# An antibody Fv against flagellar protein FliT

The starting design was an antibody Fv modelled against FliT from Paenibacillus.

Target: MLSTRQILDEISVNYTCILRSPCFEVYEEYSEVINKLYSSLEQRSMTDEDKLKLKEIKNMHDEIMQALELEKKTLEKQIVAIEKKKNASNVYNKQASYLNDAFFVDIKN

Starting design: VH: EVQLVQSGAEVKKPGSSVKVSCKASGGTFNTLNLSWVRQAPGQGLEWMGGIFRLIGSTNYAQKFQGRVTITADESTSTAYMELSSLRSEDTAVYYCARVRFEDQVLDSWGQGTLVTVSS VL: NFMLTQPHSVSESPGKTVTISCTRSSGSFNSKEVYWYQQRPGSAPTTVIYRGDELPSGVPDRFSGSIDSSSNSASLTISGLKTEDEADYYCQSRDRIRRSRVFGGGTKLTVL

Folding the sequences together gives this model.
Amino acid sequence: MLSTRQILDEISVNYTCILRSPCFEVYEEYSEVINKLYSSLEQRSMTDEDKLKLKEIKNMHDEIMQALELEKKTLEKQIVAIEKKKNASNVYNKQASYLNDAFFVDIKN
Amino acid sequence: EVQLVQSGAEVKKPGSSVKVSCKASGGTFNTLNLSWVRQAPGQGLEWMGGIFRLIGSTNYAQKFQGRVTITADESTSTAYMELSSLRSEDTAVYYCARVRFEDQVLDSWGQGTLVTVSS
Amino acid sequence: NFMLTQPHSVSESPGKTVTISCTRSSGSFNSKEVYWYQQRPGSAPTTVIYRGDELPSGVPDRFSGSIDSSSNSASLTISGLKTEDEADYYCQSRDRIRRSRVFGGGTKLTVL
């Protein structure tokens, strides 16, 4: 059974792994494990040292969210570009559907 | 388990703001992960945004971006949703609901707070 | 942005089976991110299905969930209908790109 500090360290390790290549696919790959680790912090007391570790975790979380926001904006531009080609090609309709499926389907389990 | 008790009904004028509270008990506020969901009269459920209190992470539906602010007060185990620039179409029952981390289900709901916006 | 479309209403007799559909407008469902909520008049919603097909404790096993990839739809099936099943039912999924939650428009179930 992990201690509070060990749980926080594991969250840090998972965020560090995401930060090596921060994108939706990588974030979603780790999200179930991270969610279970956060769930394990319920009913746990936290020391002042643990709270300092949470600030580091928050900083990593915020960096990840910034990377995801940039990816979202890129995907939205790609979707808009595909939709503008819609009037010119039947292939566009199939490609737009495929790209939406590829980006929006995520298996968290 | 976790119980969520919300503030009472409010009547507001257009252009004003409302701040609805949601007090958590029976669980730990430490890792509380909440969503706010509203329901206009005779209409369906609409997600507004959420907060993960532990790290102060908030996220808002695009429709409400710029008008909604979700906060939490650890000392009172209470979360707040503030909606500004109210219009008549903001008349609704506002719910807070706990997000269970493991599977992201909304597994415990507050009783709802009716906000009526009328002149 | 995707939408979840549900029939406005369905009705069926006690003891029978009803299926409520939920169709996603774009992108495929993640089968583990489909949720169903029951709401009786004047009450807050409660969960009847999570992770596409799992039941919370206390929900009878005559409630079931499924996903049909070919039609990009989820279904809530209630067998052995009882009058207490009369309620509004909402499907919900998550939009991973926008990190938001999308509810269906809701289905009023009448048990006649």

Numbering runs sequentially along each chain. The heavy-chain loops sat across the target's Asn35 to Glu42 stretch and reached its Lys58 and His61. The light-chain loops met target Phe24, Glu28, Met65 and Lys72, and the tail around Phe104.

All structures and binding outcomes were computed, not measured. Each candidate was compared with the parent sequence, the best design up to that point.

## 1. Light-chain Glu33 to Gln and Arg51 to Gly

Light-chain Glu33 lay near the like-charged target Glu28, while Arg51 formed a salt bridge with target Glu32. With both swaps introduced, the predicted verdict was little change. Neither new residue held a steady contact, so relief of repulsion may have offset the lost bridge.

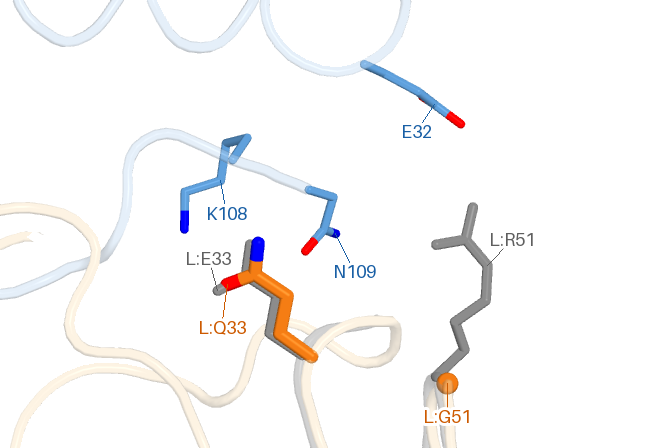
Light-chain Glu33 to Gln and Arg51 to Gly near target Glu32, with old side chains gray, new ones orange and target residues blue. Each close-up shows one of several predicted models, with close polar atoms joined by dashes; a bond that most other predictions lack is treated as absent in the text.

## 2. Heavy-chain Leu54 to Trp, light-chain Asn30 to Ser

The leucine nestled against the target's Tyr38, Met46 and Leu54; the asparagine had no steady partner. Predicted binding was severely impaired. No reliable pose emerged, perhaps because tryptophan was too bulky for that site.

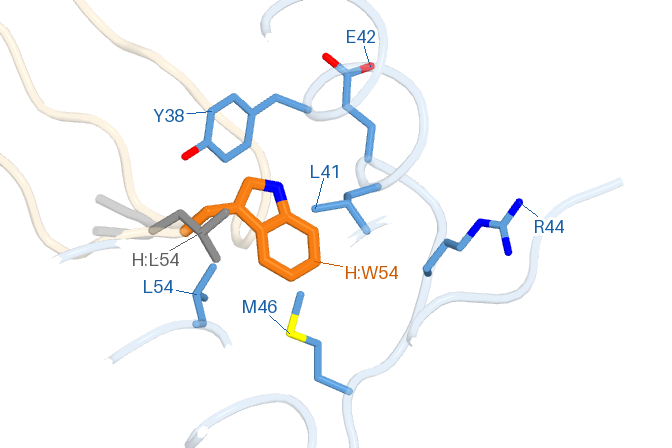
Heavy-chain Leu54 to Trp among target Tyr38, Met46 and Leu54.

## 3. Heavy-chain Thr31 to Asn, light-chain Arg96 to Ser

The threonine touched target Leu41 and Glu42, and the arginine met target Glu28 and the tail. The modelled grip neither tightened nor loosened appreciably. Both replacements made little contact, but the pose shifted and light-chain Asp95 and Arg98 gained possibly compensating salt bridges to target Lys72 and Glu69.

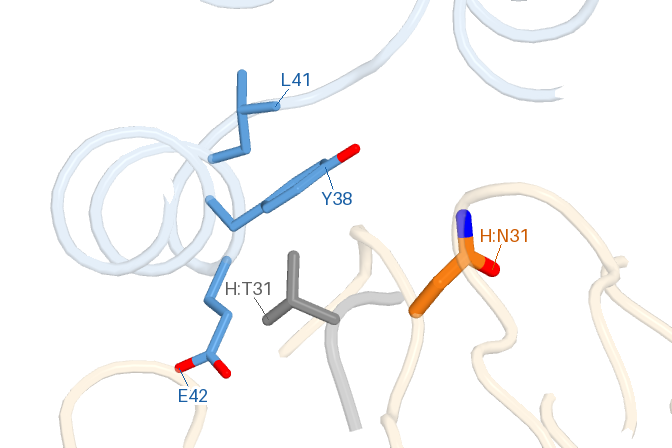
Heavy-chain Thr31 to Asn beside target Leu41 and Glu42.

## 4. Heavy-chain Arg98 to Gln, light-chain Arg96 to Leu

Heavy-chain Arg98 paired with target Glu42, and light-chain Arg96 hydrogen-bonded to the target's Phe104 backbone. Against the parent sequence, predicted binding was far weaker. The complex became uncertain, plausibly because both polar links were disrupted.

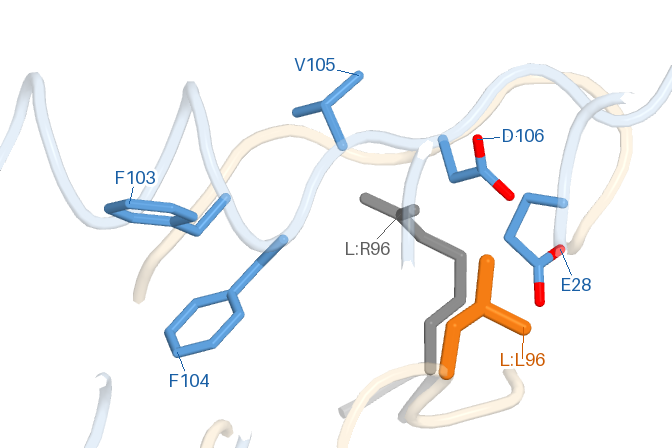
Light-chain Arg96 to Leu, overlaid on the earlier pose, near target Glu28 and Phe104.

## 5. Heavy-chain Thr31 to Asp and Arg98 to Glu

Both original residues contacted target Glu42. The computed verdict was a large impairment, with no dependable pose. Two new carboxylates near that glutamate probably replaced attraction with repulsion.

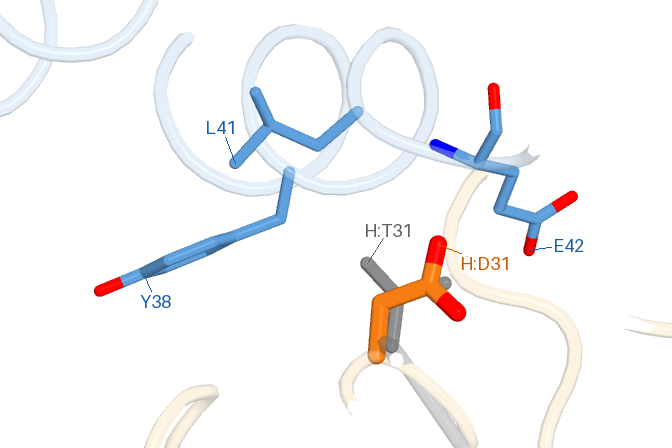
Heavy-chain Thr31 to Asp, overlaid on the earlier pose, near target Leu41 and Glu42.

## 6. Heavy-chain Gly27 to Thr, light-chain Ile97 to Phe

The glycine grazed target Gln43, and the isoleucine rested on target Phe24, Lys72 and Phe104. Predicted binding improved, and this became the parent sequence.

In a shifted pose, the phenylalanine lay against target Phe24 and Lys72, and light-chain Arg96 gained a hydrogen bond to target Ser31. The threonine remained peripheral. An aromatic ring may suit the neighbouring ring and lysine's hydrocarbon stem, though neither swap was tested alone.

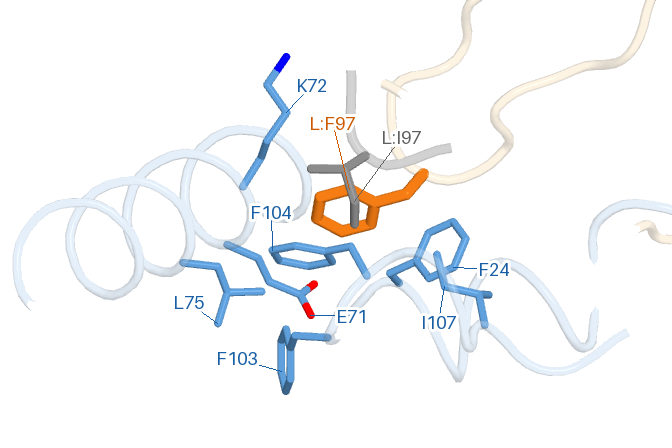
Light-chain Ile97 to Phe among target Phe24, Glu71, Lys72 and Leu75.

## 7. Heavy-chain Thr28 to Ile and Ile55 to Leu

The threonine brushed target Gln43, while the isoleucine leaned on target Lys58 and His61. The modelled grip tightened, and both swaps were kept.

Heavy-chain Leu55 retained those partners, Ile28 skimmed target Glu42, and heavy-chain Leu54 regained contact with target Met46. Leucine's different branching may have let the loop settle better.

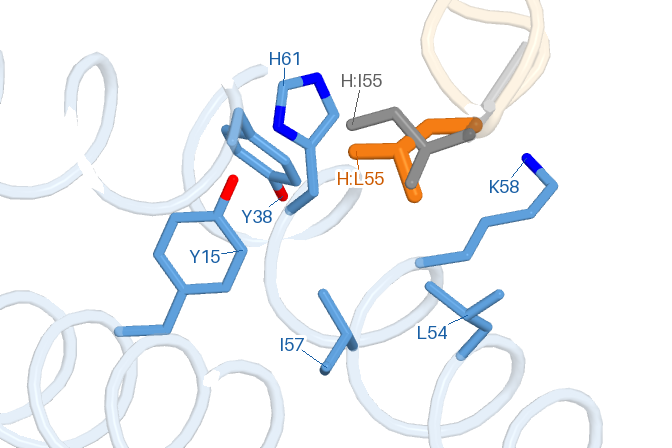
Heavy-chain Ile55 to Leu beside target Lys58 and His61.

## 8. Light-chain Asp95 to Glu and Arg96 to Ser

The aspartate grazed target Phe104; the arginine now touched target Phe24 and paired with Glu28. Predicted binding was weaker than the parent's. The new glutamate bridged to target Lys72, which apparently could not repay the loss of the arginine's bridge and of heavy-chain Ser57's hydrogen bond.

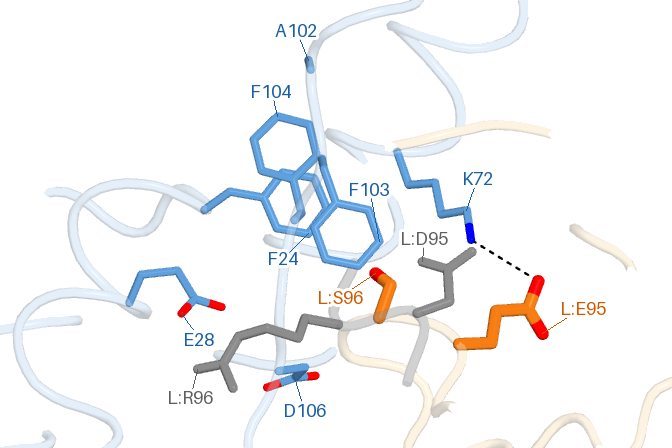
Light-chain Asp95 to Glu and Arg96 to Ser near target Phe24, Glu28 and Lys72.

## 9. Heavy-chain Thr31 to Asn and Arg53 to Ile

The threonine rested on target Leu41, and the arginine had no steady contact. The predicted verdict was improvement, and both swaps were carried forward.

The pose shifted, and the asparagine hydrogen-bonded to the backbone of target Leu41, Glu42 and Arg44, as suits an amide at a helix end. It had not done so in candidate 3, so the fit probably depended on other swaps, possibly including heavy-chain Ile53, which itself made no steady contact.

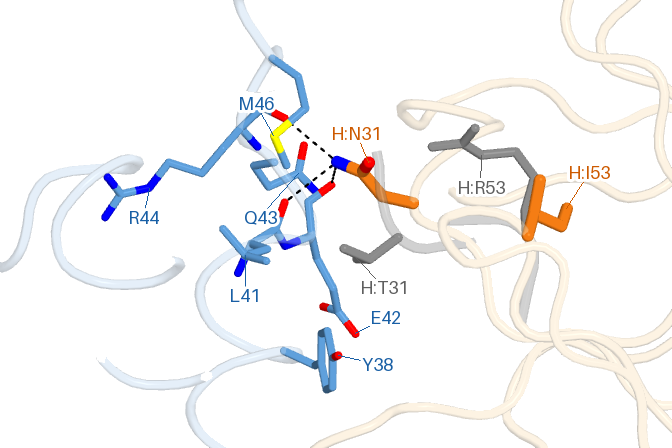
Heavy-chain Thr31 to Asn and Arg53 to Ile near target Leu41, Glu42 and Arg44.

## 10. Heavy-chain Phe101 to Tyr, light-chain Ser26 to Trp

The phenylalanine covered target Tyr38 and Ser39; the serine lacked a steady partner. Predicted binding was roughly preserved, and the parent stayed. Tyrosine also reached target Glu42, and tryptophan met target Asp101 and Val105, but the added contacts brought no evident benefit.

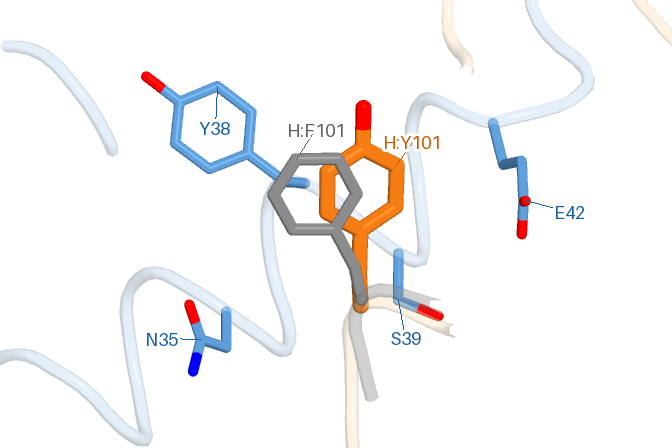
Heavy-chain Phe101 to Tyr beside target Tyr38, Ser39 and Glu42.

## 11. Heavy-chain Asn31 to Phe, light-chain Arg99 to Tyr

The asparagine bonded to the target backbone, while the arginine touched target Met65 and paired with Glu69. The modelled grip loosened greatly. Phenylalanine met target Leu41, Glu42 and Met46, and tyrosine moved to the tail, apparently poor substitutes for the lost polar bonds.

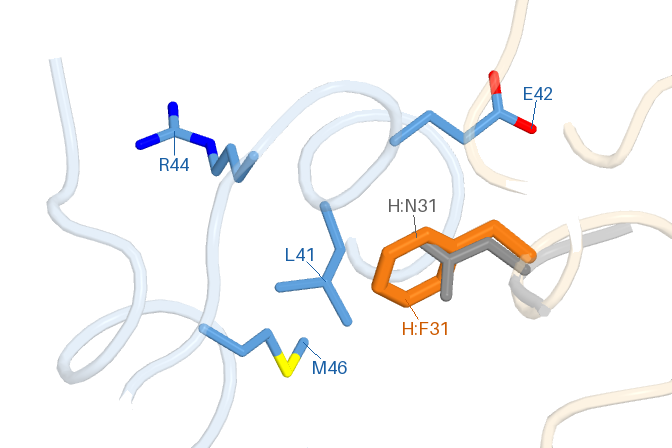
Heavy-chain Asn31 to Phe near target Leu41 and Met46, with the old binder overlaid on the new pose.

## 12. Heavy-chain Leu55 to Lys, light-chain Arg99 to Val

The leucine lay against target Lys58 and His61, and the arginine bridged to target Glu69. Relative to the parent, predicted binding was far weaker, with no trustworthy pose. Placing lysine beside lysine while removing a salt bridge likely spoiled the charge match.

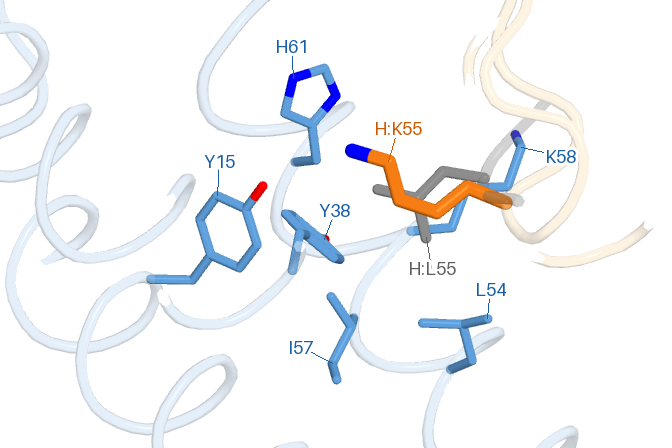
Heavy-chain Leu55 to Lys near target Lys58 and His61.

## 13. Heavy-chain Leu55 to Asp and Ser57 to Gly

Both original residues engaged target His61, the serine through a hydrogen bond. The computed verdict was severe impairment. Aspartate touched only target Lys58 and glycine held nothing steadily, suggesting that an opposite charge could not replace the hold on the histidine.

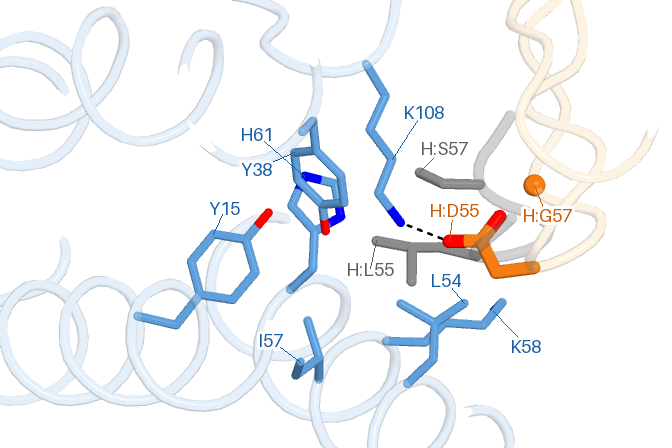
Heavy-chain Leu55 to Asp and Ser57 to Gly near target Lys58 and His61.

## 14. Heavy-chain Arg100 to Leu and Glu102 to Lys

The arginine skimmed target Glu42, and the glutamate brushed target Asn35 and Ser39. Predicted binding was essentially preserved. The new contacts were equally faint, which may explain why even charge reversal was tolerated.

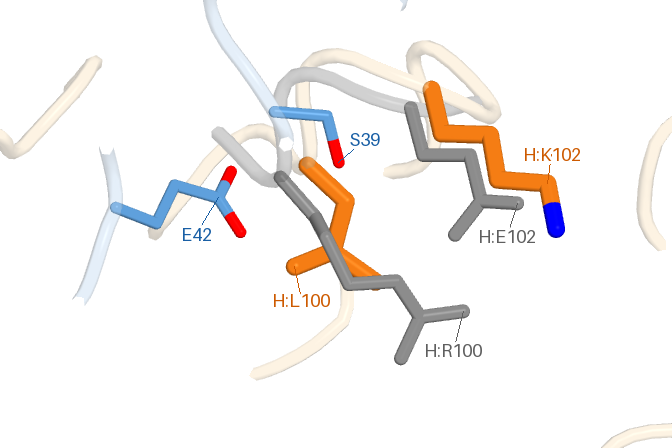
Heavy-chain Arg100 to Leu and Glu102 to Lys near target Ser39 and Glu42.

## 15. Heavy-chain Thr27 to Val, light-chain Ser26 to Glu

The threonine grazed target Glu42 and Gln43; the serine had no steady contact. The modelled grip stayed about the same. Neither replacement engaged the target, consistent with positions on the rim.

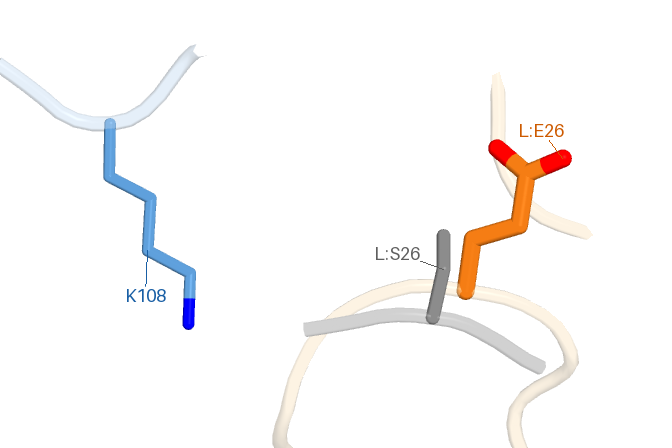
Light-chain Ser26 to Glu with target Lys108.

## 16. Heavy-chain Asn31 to Val, light-chain Phe97 to Leu

The asparagine held the target backbone, and the phenylalanine sat among target Phe24, Glu71, Lys72 and Leu75. Predicted binding was weaker than in the parent. Valine offered no side-chain hydrogen bonds and leucine reached only target Lys72 and Leu75; either loss could have mattered.

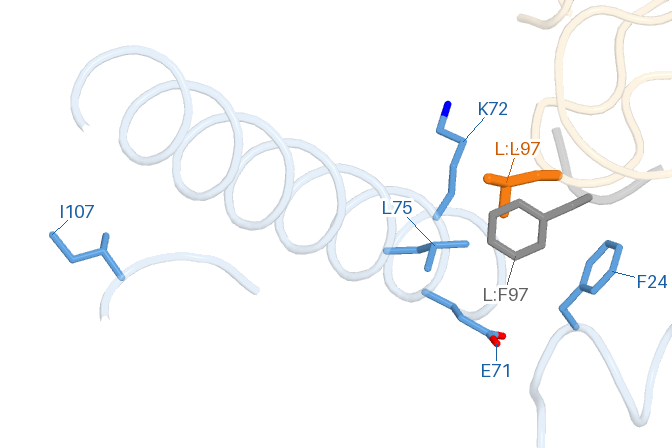
Light-chain Phe97 to Leu among target Phe24, Lys72 and Leu75.

## 17. Heavy-chain Asn31 to Val, light-chain Arg99 to Lys

The asparagine bonded around target Glu42, and the arginine paired with target Glu69. The predicted verdict was a large impairment. Valine again lost the hydrogen bonds, while lysine touched target Met65 without bridging. Arginine's reach and shape may therefore matter beyond its charge.

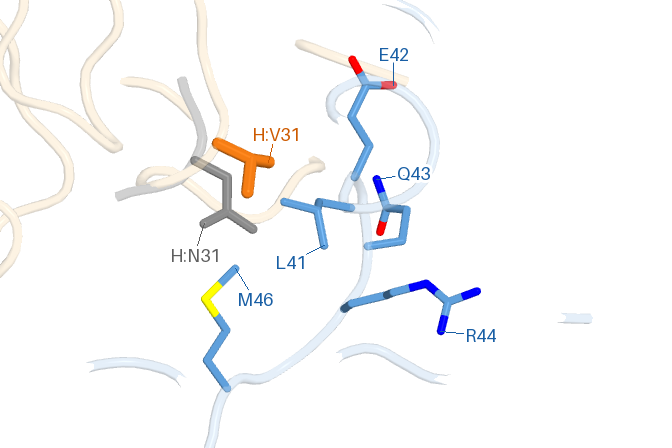
Heavy-chain Asn31 to Val beside target Leu41, Glu42 and Arg44.

## 18. Heavy-chain Leu55 to Trp, light-chain Arg98 to Gly

The leucine contacted target Lys58 and His61; the arginine lay along target Lys72 and paired with Glu76. Predicted binding was greatly impaired. Tryptophan additionally reached target Tyr38, Leu54 and Ile57, but the pose shifted, and the salt bridge and heavy-chain Ser57's hydrogen bond disappeared. Excess bulk, lost charge or both may have been responsible.

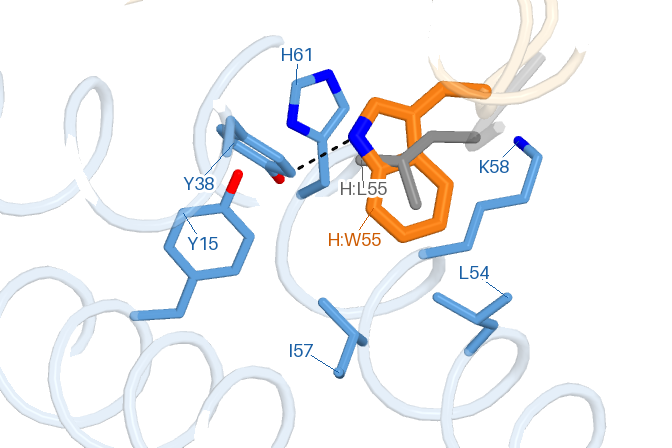
Heavy-chain Leu55 to Trp among target Tyr38, Ile57, Lys58 and His61.

## What FliT wanted from a binder

Candidate 9 was the best overall, with predicted binding far better than at the start. It carried heavy-chain Thr27, Ile28, Asn31, Ile53 and Leu55, plus light-chain Phe97.

Final design: VH: EVQLVQSGAEVKKPGSSVKVSCKASGTIFNNLNLSWVRQAPGQGLEWMGGIFILLGSTNYAQKFQGRVTITADESTSTAYMELSSLRSEDTAVYYCARVRFEDQVLDSWGQGTLVTVSS VL: NFMLTQPHSVSESPGKTVTISCTRSSGSFNSKEVYWYQQRPGSAPTTVIYRGDELPSGVPDRFSGSIDSSSNSASLTISGLKTEDEADYYCQSRDRFRRSRVFGGGTKLTVL

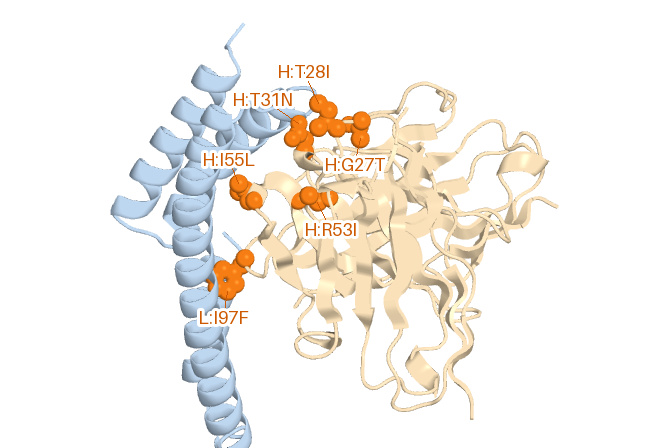
The final complex, with the target pale blue, the binder pale orange and side chains that differ from the start as orange spheres.

Because swaps came in pairs, preferences at single positions remain inferences. On the heavy-chain side, the predictions favored an amide at 31 to bond with the target backbone, medium-sized hydrophobic residues at 54 and 55, and serine at 57 for target His61. Aromatic rings at 52 and 101 covered target Tyr38.

On the light-chain side, they favored an aromatic ring at 97 between target Phe24 and Leu75, with arginines at 96, 98 and 99 facing target Glu28, Glu76 and Glu69, respectively.

The predictions argued against tryptophan at heavy-chain 54 or 55, charge at heavy-chain 55, acids near target Glu42, and replacing heavy-chain Arg98 or those light-chain arginines. Well-placed hydrogen bonds and charge pairs appeared to count for more than extra contact.